A methionine on a strand of the target, a HicB-like antitoxin domain protein, meets the starting nanobody in two ways: it packs against hydrophobic side chains from CDR1, and its backbone hydrogen-bonds to that of CDR3.

Target: MTKLRYPVLVSPLLPEDGGGFLATVPDLPGCMSDGETPQDAISNVQDAIESWIEAAHDVGRDISQPSLQAALG

Starting nanobody: DVQLQESGGGSVQAGGSLTLSCTASGLFLRLLPMGWYRQAPGKERELIATITYDGEGYYKDSVQGRFIITRDNTGDNTKSTVTLQMNRLKPEDTAVYYCNTIGQSPSSRTWGQGTRVTVSS

This is the structural model for those sequences.
Amino acid sequence: MTKLRYPVLVSPLLPEDGGGFLATVPDLPGCMSDGETPQDAISNVQDAIESWIEAAHDVGRDISQPSLQAALG
Amino acid sequence: DVQLQESGGGSVQAGGSLTLSCTASGLFLRLLPMGWYRQAPGKERELIATITYDGEGYYKDSVQGRFIITRDNTGDNTKSTVTLQMNRLKPEDTAVYYCNTIGQSPSSRTWGQGTRVTVSS
């Protein structure tokens, strides 16, 4: 199967939220991970994407296609 | 960090019902999908039900129609209570049941002690 590439949003976390950076995946609701740097957050979220997709398959949930990848064609 | 506590386990005869509860707290927890897993003796932990942030449940075939996952969206954004209503229990449902988040890296998830369910024939 061709591995789909999901757009990722990276945002800084406030110090009261622990600092660092949060990576979220808009096309996979609730898929997220953090890291000390933006690069770490992006790397960590790839594992989260795989976990989210595996969970969706385990319970028969449909998986959204990547929005940005489809738009870029 | 997400903190999880499972409760509601016990022993029942086949055909019986139990309600499991999971109290969870953590940053952005209300936005995270949640799930129930179970681990039978000598087997790997398996995901059996998930629930979206807004309350839609999905189920593995082995529990579809017997188990109902629900979630309480009241309270602040850092807390959630997730419930698993288990009906028409079978001996093969015997396991330790765990709740956790869905969509986080496996290395960043922390498991609770779980709650034991024993179903006797």

Beyond this residue, Met32, the site takes in neighboring loops and a helical stretch from Asn44 to Val59 that is rich in acidic side chains. Each variant carries mutations made on the incumbent, the best nanobody so far. All structures and binding effects here come from computation, not experiment.

With Tyr58 to Trp and Tyr59 to Arg, the nanobody is a far weaker predicted binder than the starting design. Its Tyr58 originally rests on target Val59 and Arg61, while its Tyr59 only grazes that valine. The variant cannot be placed reliably, so the effects of added bulk and added charge remain unresolved.

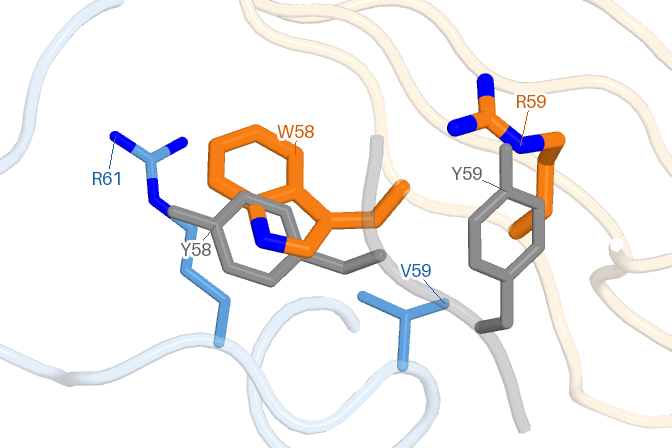
Tyr58 to Trp and Tyr59 to Arg, with old side chains gray, new ones orange, and target Val59 and Arg61 blue. Dashes in these pictures mark polar contacts in a single prediction; the discussion ignores those that don't recur across predictions.

In silico, Tyr59 to Lys lowers affinity relative to the incumbent. Again no dependable binding geometry emerges. The tyrosine's marginal contact with target Val59 hardly explains this; it may support the nanobody's own structure, or a positive charge may be unwelcome here.

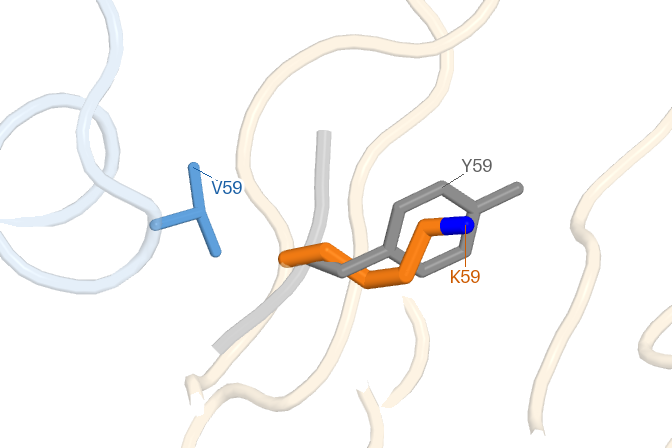
Tyr59 to Lys, overlaid on the earlier pose beside target Val59.

Pro33 to Asn with Ser105 to Pro is predicted to bind better, and this variant becomes the incumbent. Binder position 33 trades packing against target Gly30 for a hydrogen bond to the backbone of target Pro29, which binder Tyr53 now also contacts. Where the serine merely brushed the helix, Pro105 settles against target Ser33, Asn44 and Ala48. Either mutation, or both, could supply the gain.

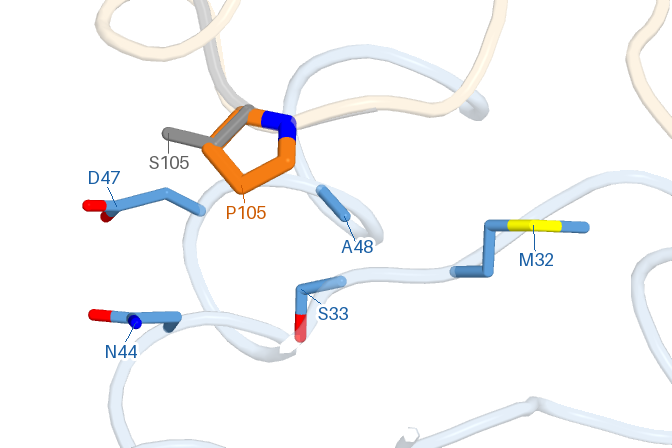
Ser105 to Pro among target Met32, Ser33, Asn44, Asp47 and Ala48.

The variant with Tyr58 to Phe and Ser108 to Tyr is modelled as about as effective a binder as the incumbent, which stays. Phe58 keeps the contacts with target Val59 and Arg61, suggesting that the hydroxyl is dispensable. Tyr108, unlike the serine, reaches target Ser33 and Asp34 and hydrogen-bonds to the latter, without evident net benefit.

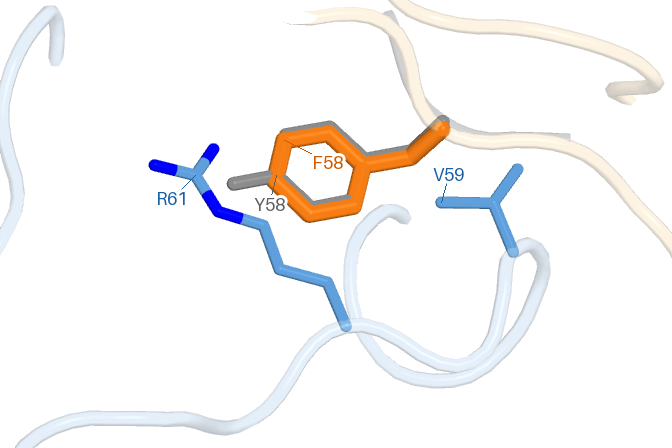
Tyr58 to Phe against target Val59 and Arg61.

With Phe28 to Ile, Thr52 to Val and Tyr58 to Thr, computed affinity falls steeply. Binder Phe28 lies against target Leu13 and Leu22, and isoleucine reaches neither. Position 52 stays peripheral and Thr58 still meets target Val59 and Arg61, but binder Ile102 leaves target Ala55. Losing two aromatic rings plausibly reduces the buried hydrophobic surface.

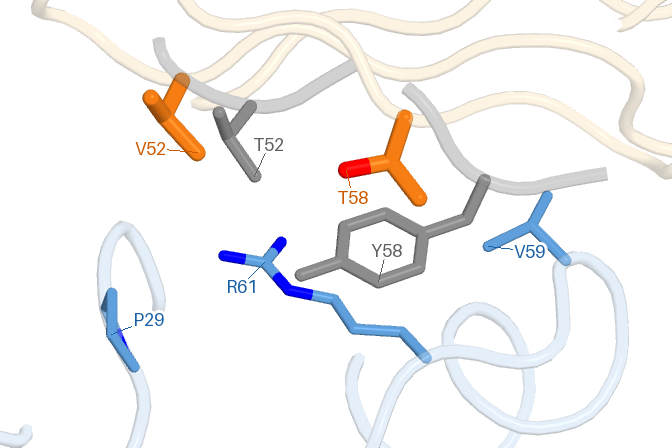
Tyr58 to Thr and Thr52 to Val near target Pro29, Val59 and Arg61.

For Phe28 to Leu, Leu32 to Tyr and Pro105 to Ser, the prediction is worse than for the incumbent. Leu28 holds target Leu22 but loses Leu13, and Tyr32 preserves the contact with target Met32. Ser105 only skims the surface that proline covered. Packing thus loosens in two places, either of which might matter.

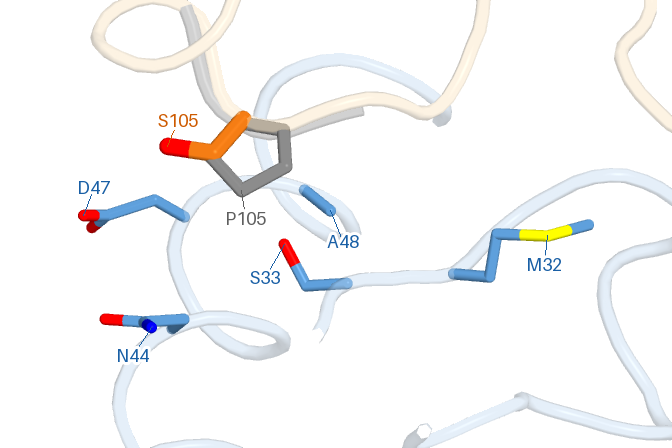
Pro105 to Ser among target Met32, Ser33, Asn44, Asp47 and Ala48.

Combining Phe28 to Leu, Thr50 to Ser and Arg109 to Met makes a weaker predicted binder. Leu28 again misses target Leu13, and Ser50, lacking threonine's methyl group, scarcely reaches target Val59. Met109 gives up arginine's faint contact with target Ser51, from which binder Pro106 also withdraws. Several small losses may be adding up.

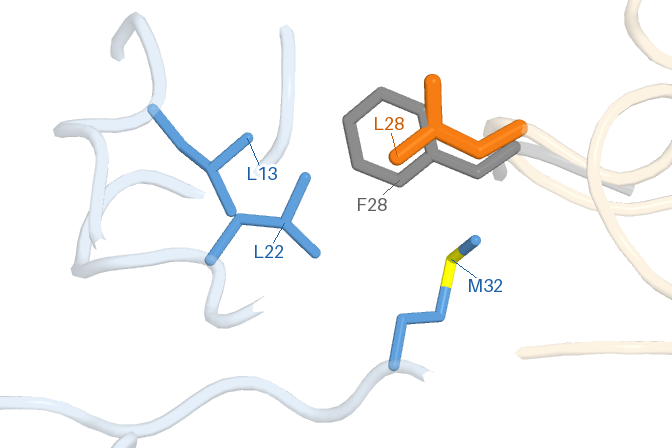
Phe28 to Leu beside target Leu13, Leu22 and Met32.

On mutation of Leu31 to Ala, Leu32 to Val and Thr50 to Arg, modelled affinity drops far below the incumbent's. No trustworthy complex is obtained, so only the old contacts offer clues. Binder Leu31 is marginal, but Leu32 sits against target Met32 and Thr50 against target Val59. Shortening the leucines and putting a long, charged chain beside a valine could each disturb nonpolar packing.

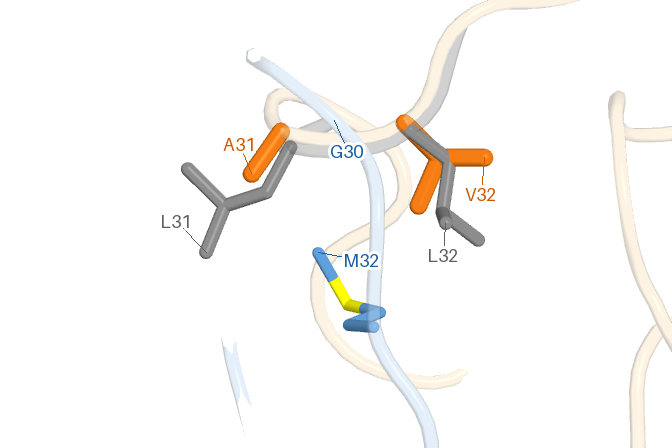
Leu31 to Ala and Leu32 to Val, overlaid on the earlier pose near target Gly30 and Met32.

Phe28 to Leu, Pro105 to Ser and Ser108 to Arg together are expected to bind worse than the incumbent. Arg108 forms a new salt bridge with target Asp34, and binder Leu31 closes onto target Met32. These additions apparently fail to offset Leu28's loss of target Leu13 and the looser fit of Ser105.

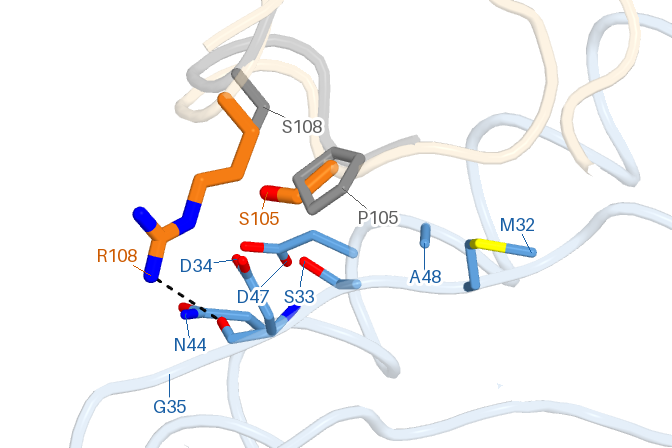
Pro105 to Ser and Ser108 to Arg, with target residues including Ser33, Asp34, Asn44 and Ala48.

Asn33 to Leu, on its own, gives a weaker binder in the model. Leucine finds target Trp52, but its side chain cannot hydrogen-bond to the backbone of target Pro29, and binder Pro105 slips off target Asn44. A well-placed polar group seems worth more here than a new hydrophobic contact.

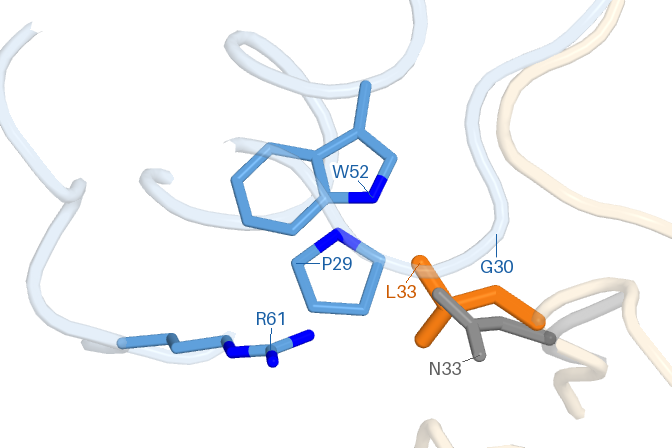
Asn33 to Leu near target Pro29, Gly30, Trp52 and Arg61.

With Gly103 to Val and Arg109 to Gly, affinity in silico declines sharply. Val103 touches target Ala48, but the backbone hydrogen bond to target Met32 is gone, and binder Pro105 loses target Ser33, Asn44 and Ala48. Position 109 forfeits only a glancing contact with target Ser51. A branched side chain may prevent the backbones from approaching, although the new glycine could also loosen CDR3.

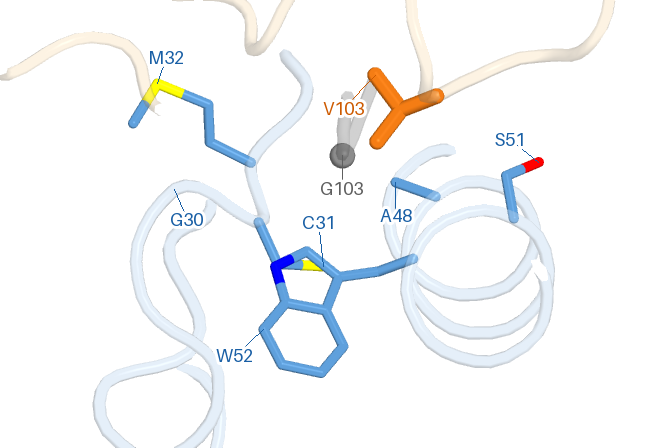
Gly103 to Val among target Gly30, Cys31, Met32, Ala48, Ser51 and Trp52.

Tyr53 to Ser is computed to bind better and becomes the incumbent. The tyrosine leaned on target Pro29, whereas serine makes no lasting contact, so the contacts do not explain the gain. Perhaps accommodating the ring costs more than its packing returns.

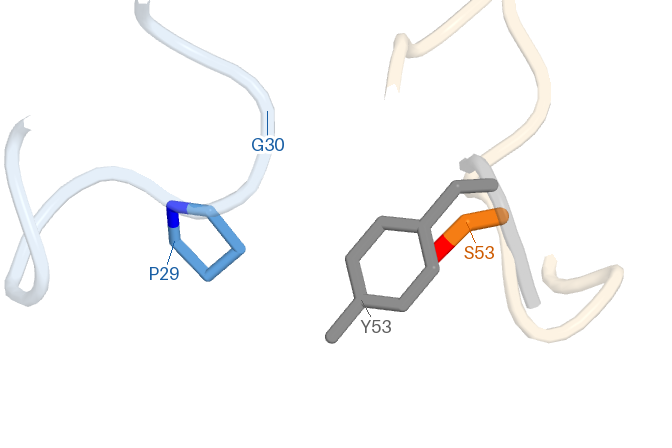
Tyr53 to Ser beside target Pro29 and Gly30.

The variant bearing Gly103 to Ser and Pro105 to Arg is a weaker predicted binder. Ser103 hydrogen-bonds to the backbone of target Gly30 and meets Cys31 and Trp52. Arg105 exchanges proline's packing for a hydrogen bond to target Asn44 and a salt bridge with Asp47. Yet the backbone bond to target Met32 disappears, as does binder Ile102's contact with target Ala55, suggesting that the new interactions come at the expense of the loop's fit.

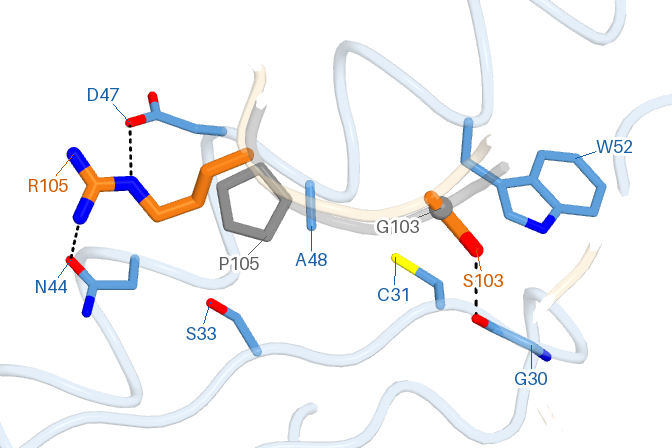
Pro105 to Arg and Gly103 to Ser, with target residues including Gly30, Asn44, Asp47 and Trp52.

Ser108 to Tyr alone leaves computed affinity roughly on par with the incumbent's and is not retained. Where serine had no steady partner, tyrosine again lies across target Ser33 and Asp34, hydrogen-bonding to the aspartate's backbone and side chain. Such bonds may do little more than replace those made with water.

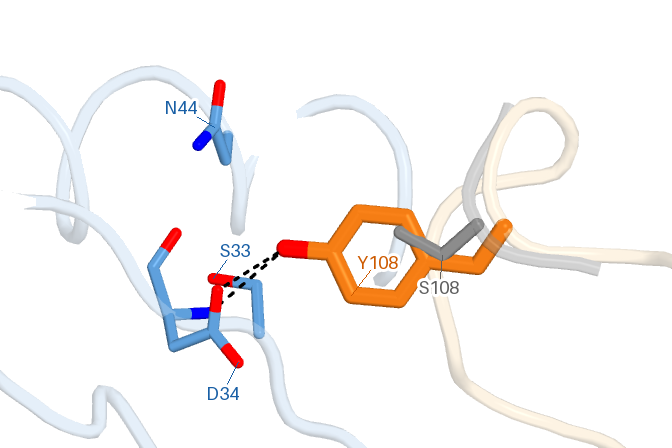
Ser108 to Tyr near target Ser33, Asp34 and Asn44.

For Tyr58 to Phe, Pro106 to Arg and Ser108 to Tyr, predicted binding is better, and all three pass into the incumbent. Pro106 rested on target Asp47 and Ser51; Arg106 forms salt bridges with target Asp47, Glu50 and Glu54, on successive helical turns, and its backbone also bonds to Asp47. Binder Gln104 and Arg109 gain hydrogen bonds to target Ser51, while Phe58 and Tyr108 repeat their earlier contacts. Since that pair was neutral before, charge complementarity is a plausible explanation, but the arginine is untested alone and the gain belongs to the combination.

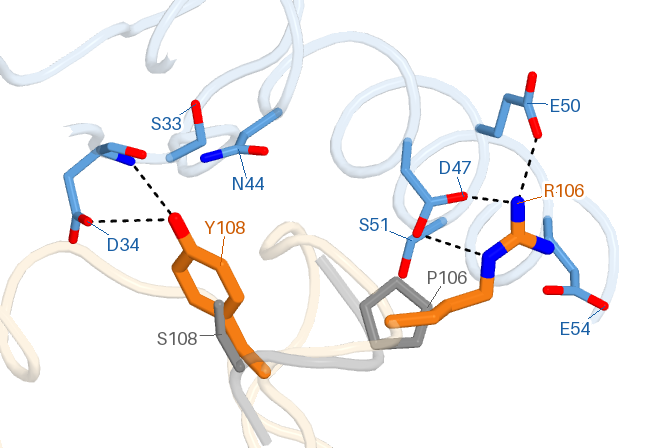
Pro106 to Arg and Ser108 to Tyr, with target residues including Asp34, Asp47, Glu50, Ser51 and Glu54.

With Leu27 to Asn, Leu32 to Phe and Pro105 to Ile, the nanobody is a far weaker predicted binder. Asn27 replaces packing against target Asp17 with a bond to its backbone, and Phe32 stays on target Met32, but Ile105 keeps none of proline's contacts. Binder Gly103 and Gln104 lose their hydrogen bonds, and binder Phe28 leaves target Leu22 while gaining Asp17. Despite some new packing elsewhere, both CDR1 and CDR3 appear unsettled.

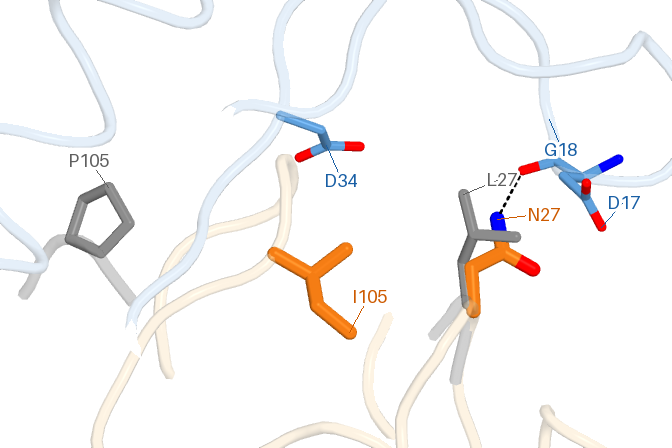
Pro105 to Ile and Leu27 to Asn near target Asp17, Gly18 and Asp34, with the old binder overlaid on the new pose.

The best design overall carries Pro33 to Asn, Tyr53 to Ser, Tyr58 to Phe, Ser105 to Pro, Pro106 to Arg and Ser108 to Tyr. It is predicted to bind far better than the starting nanobody, with moderate confidence in the modelled interface.

Final nanobody: DVQLQESGGGSVQAGGSLTLSCTASGLFLRLLNMGWYRQAPGKERELIATITSDGEGFYKDSVQGRFIITRDNTGDNTKSTVTLQMNRLKPEDTAVYYCNTIGQPRSYRTWGQGTRVTVSS

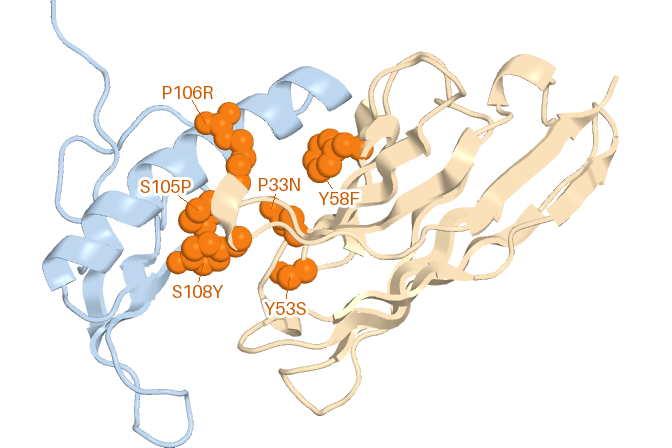
The final complex, with the target pale blue, the binder pale orange, and side chains that differ from the start as orange spheres.

The predictions favor a binder whose CDR3 fits closely against the target's strand and helix. They prefer glycine at 103 for backbone pairing with target Met32, proline at 105 against target Ser33, Asn44 and Ala48, and arginine at 106 facing the acidic helix. In CDR1 they favor phenylalanine at 28, spanning target Leu13 and Leu22, a hydrophobic residue at 32 on target Met32, and asparagine at 33 for the backbone of target Pro29. Binder Leu47, Thr50 and a phenylalanine or tyrosine at 58 gather around target Val59. Serine is preferred to tyrosine at 53, while tyrosine at 108 is compatible but brings no clear gain alone.

The predictions disfavor leucine at binder position 33 and a positive charge at 59. They also disfavor variants that shrink Phe28, give position 103 a side chain or replace Pro105, although these changes appear only alongside others. On this surface, extra salt bridges and hydrogen bonds are not expected to rescue a design that has given up its close packing or backbone pairing.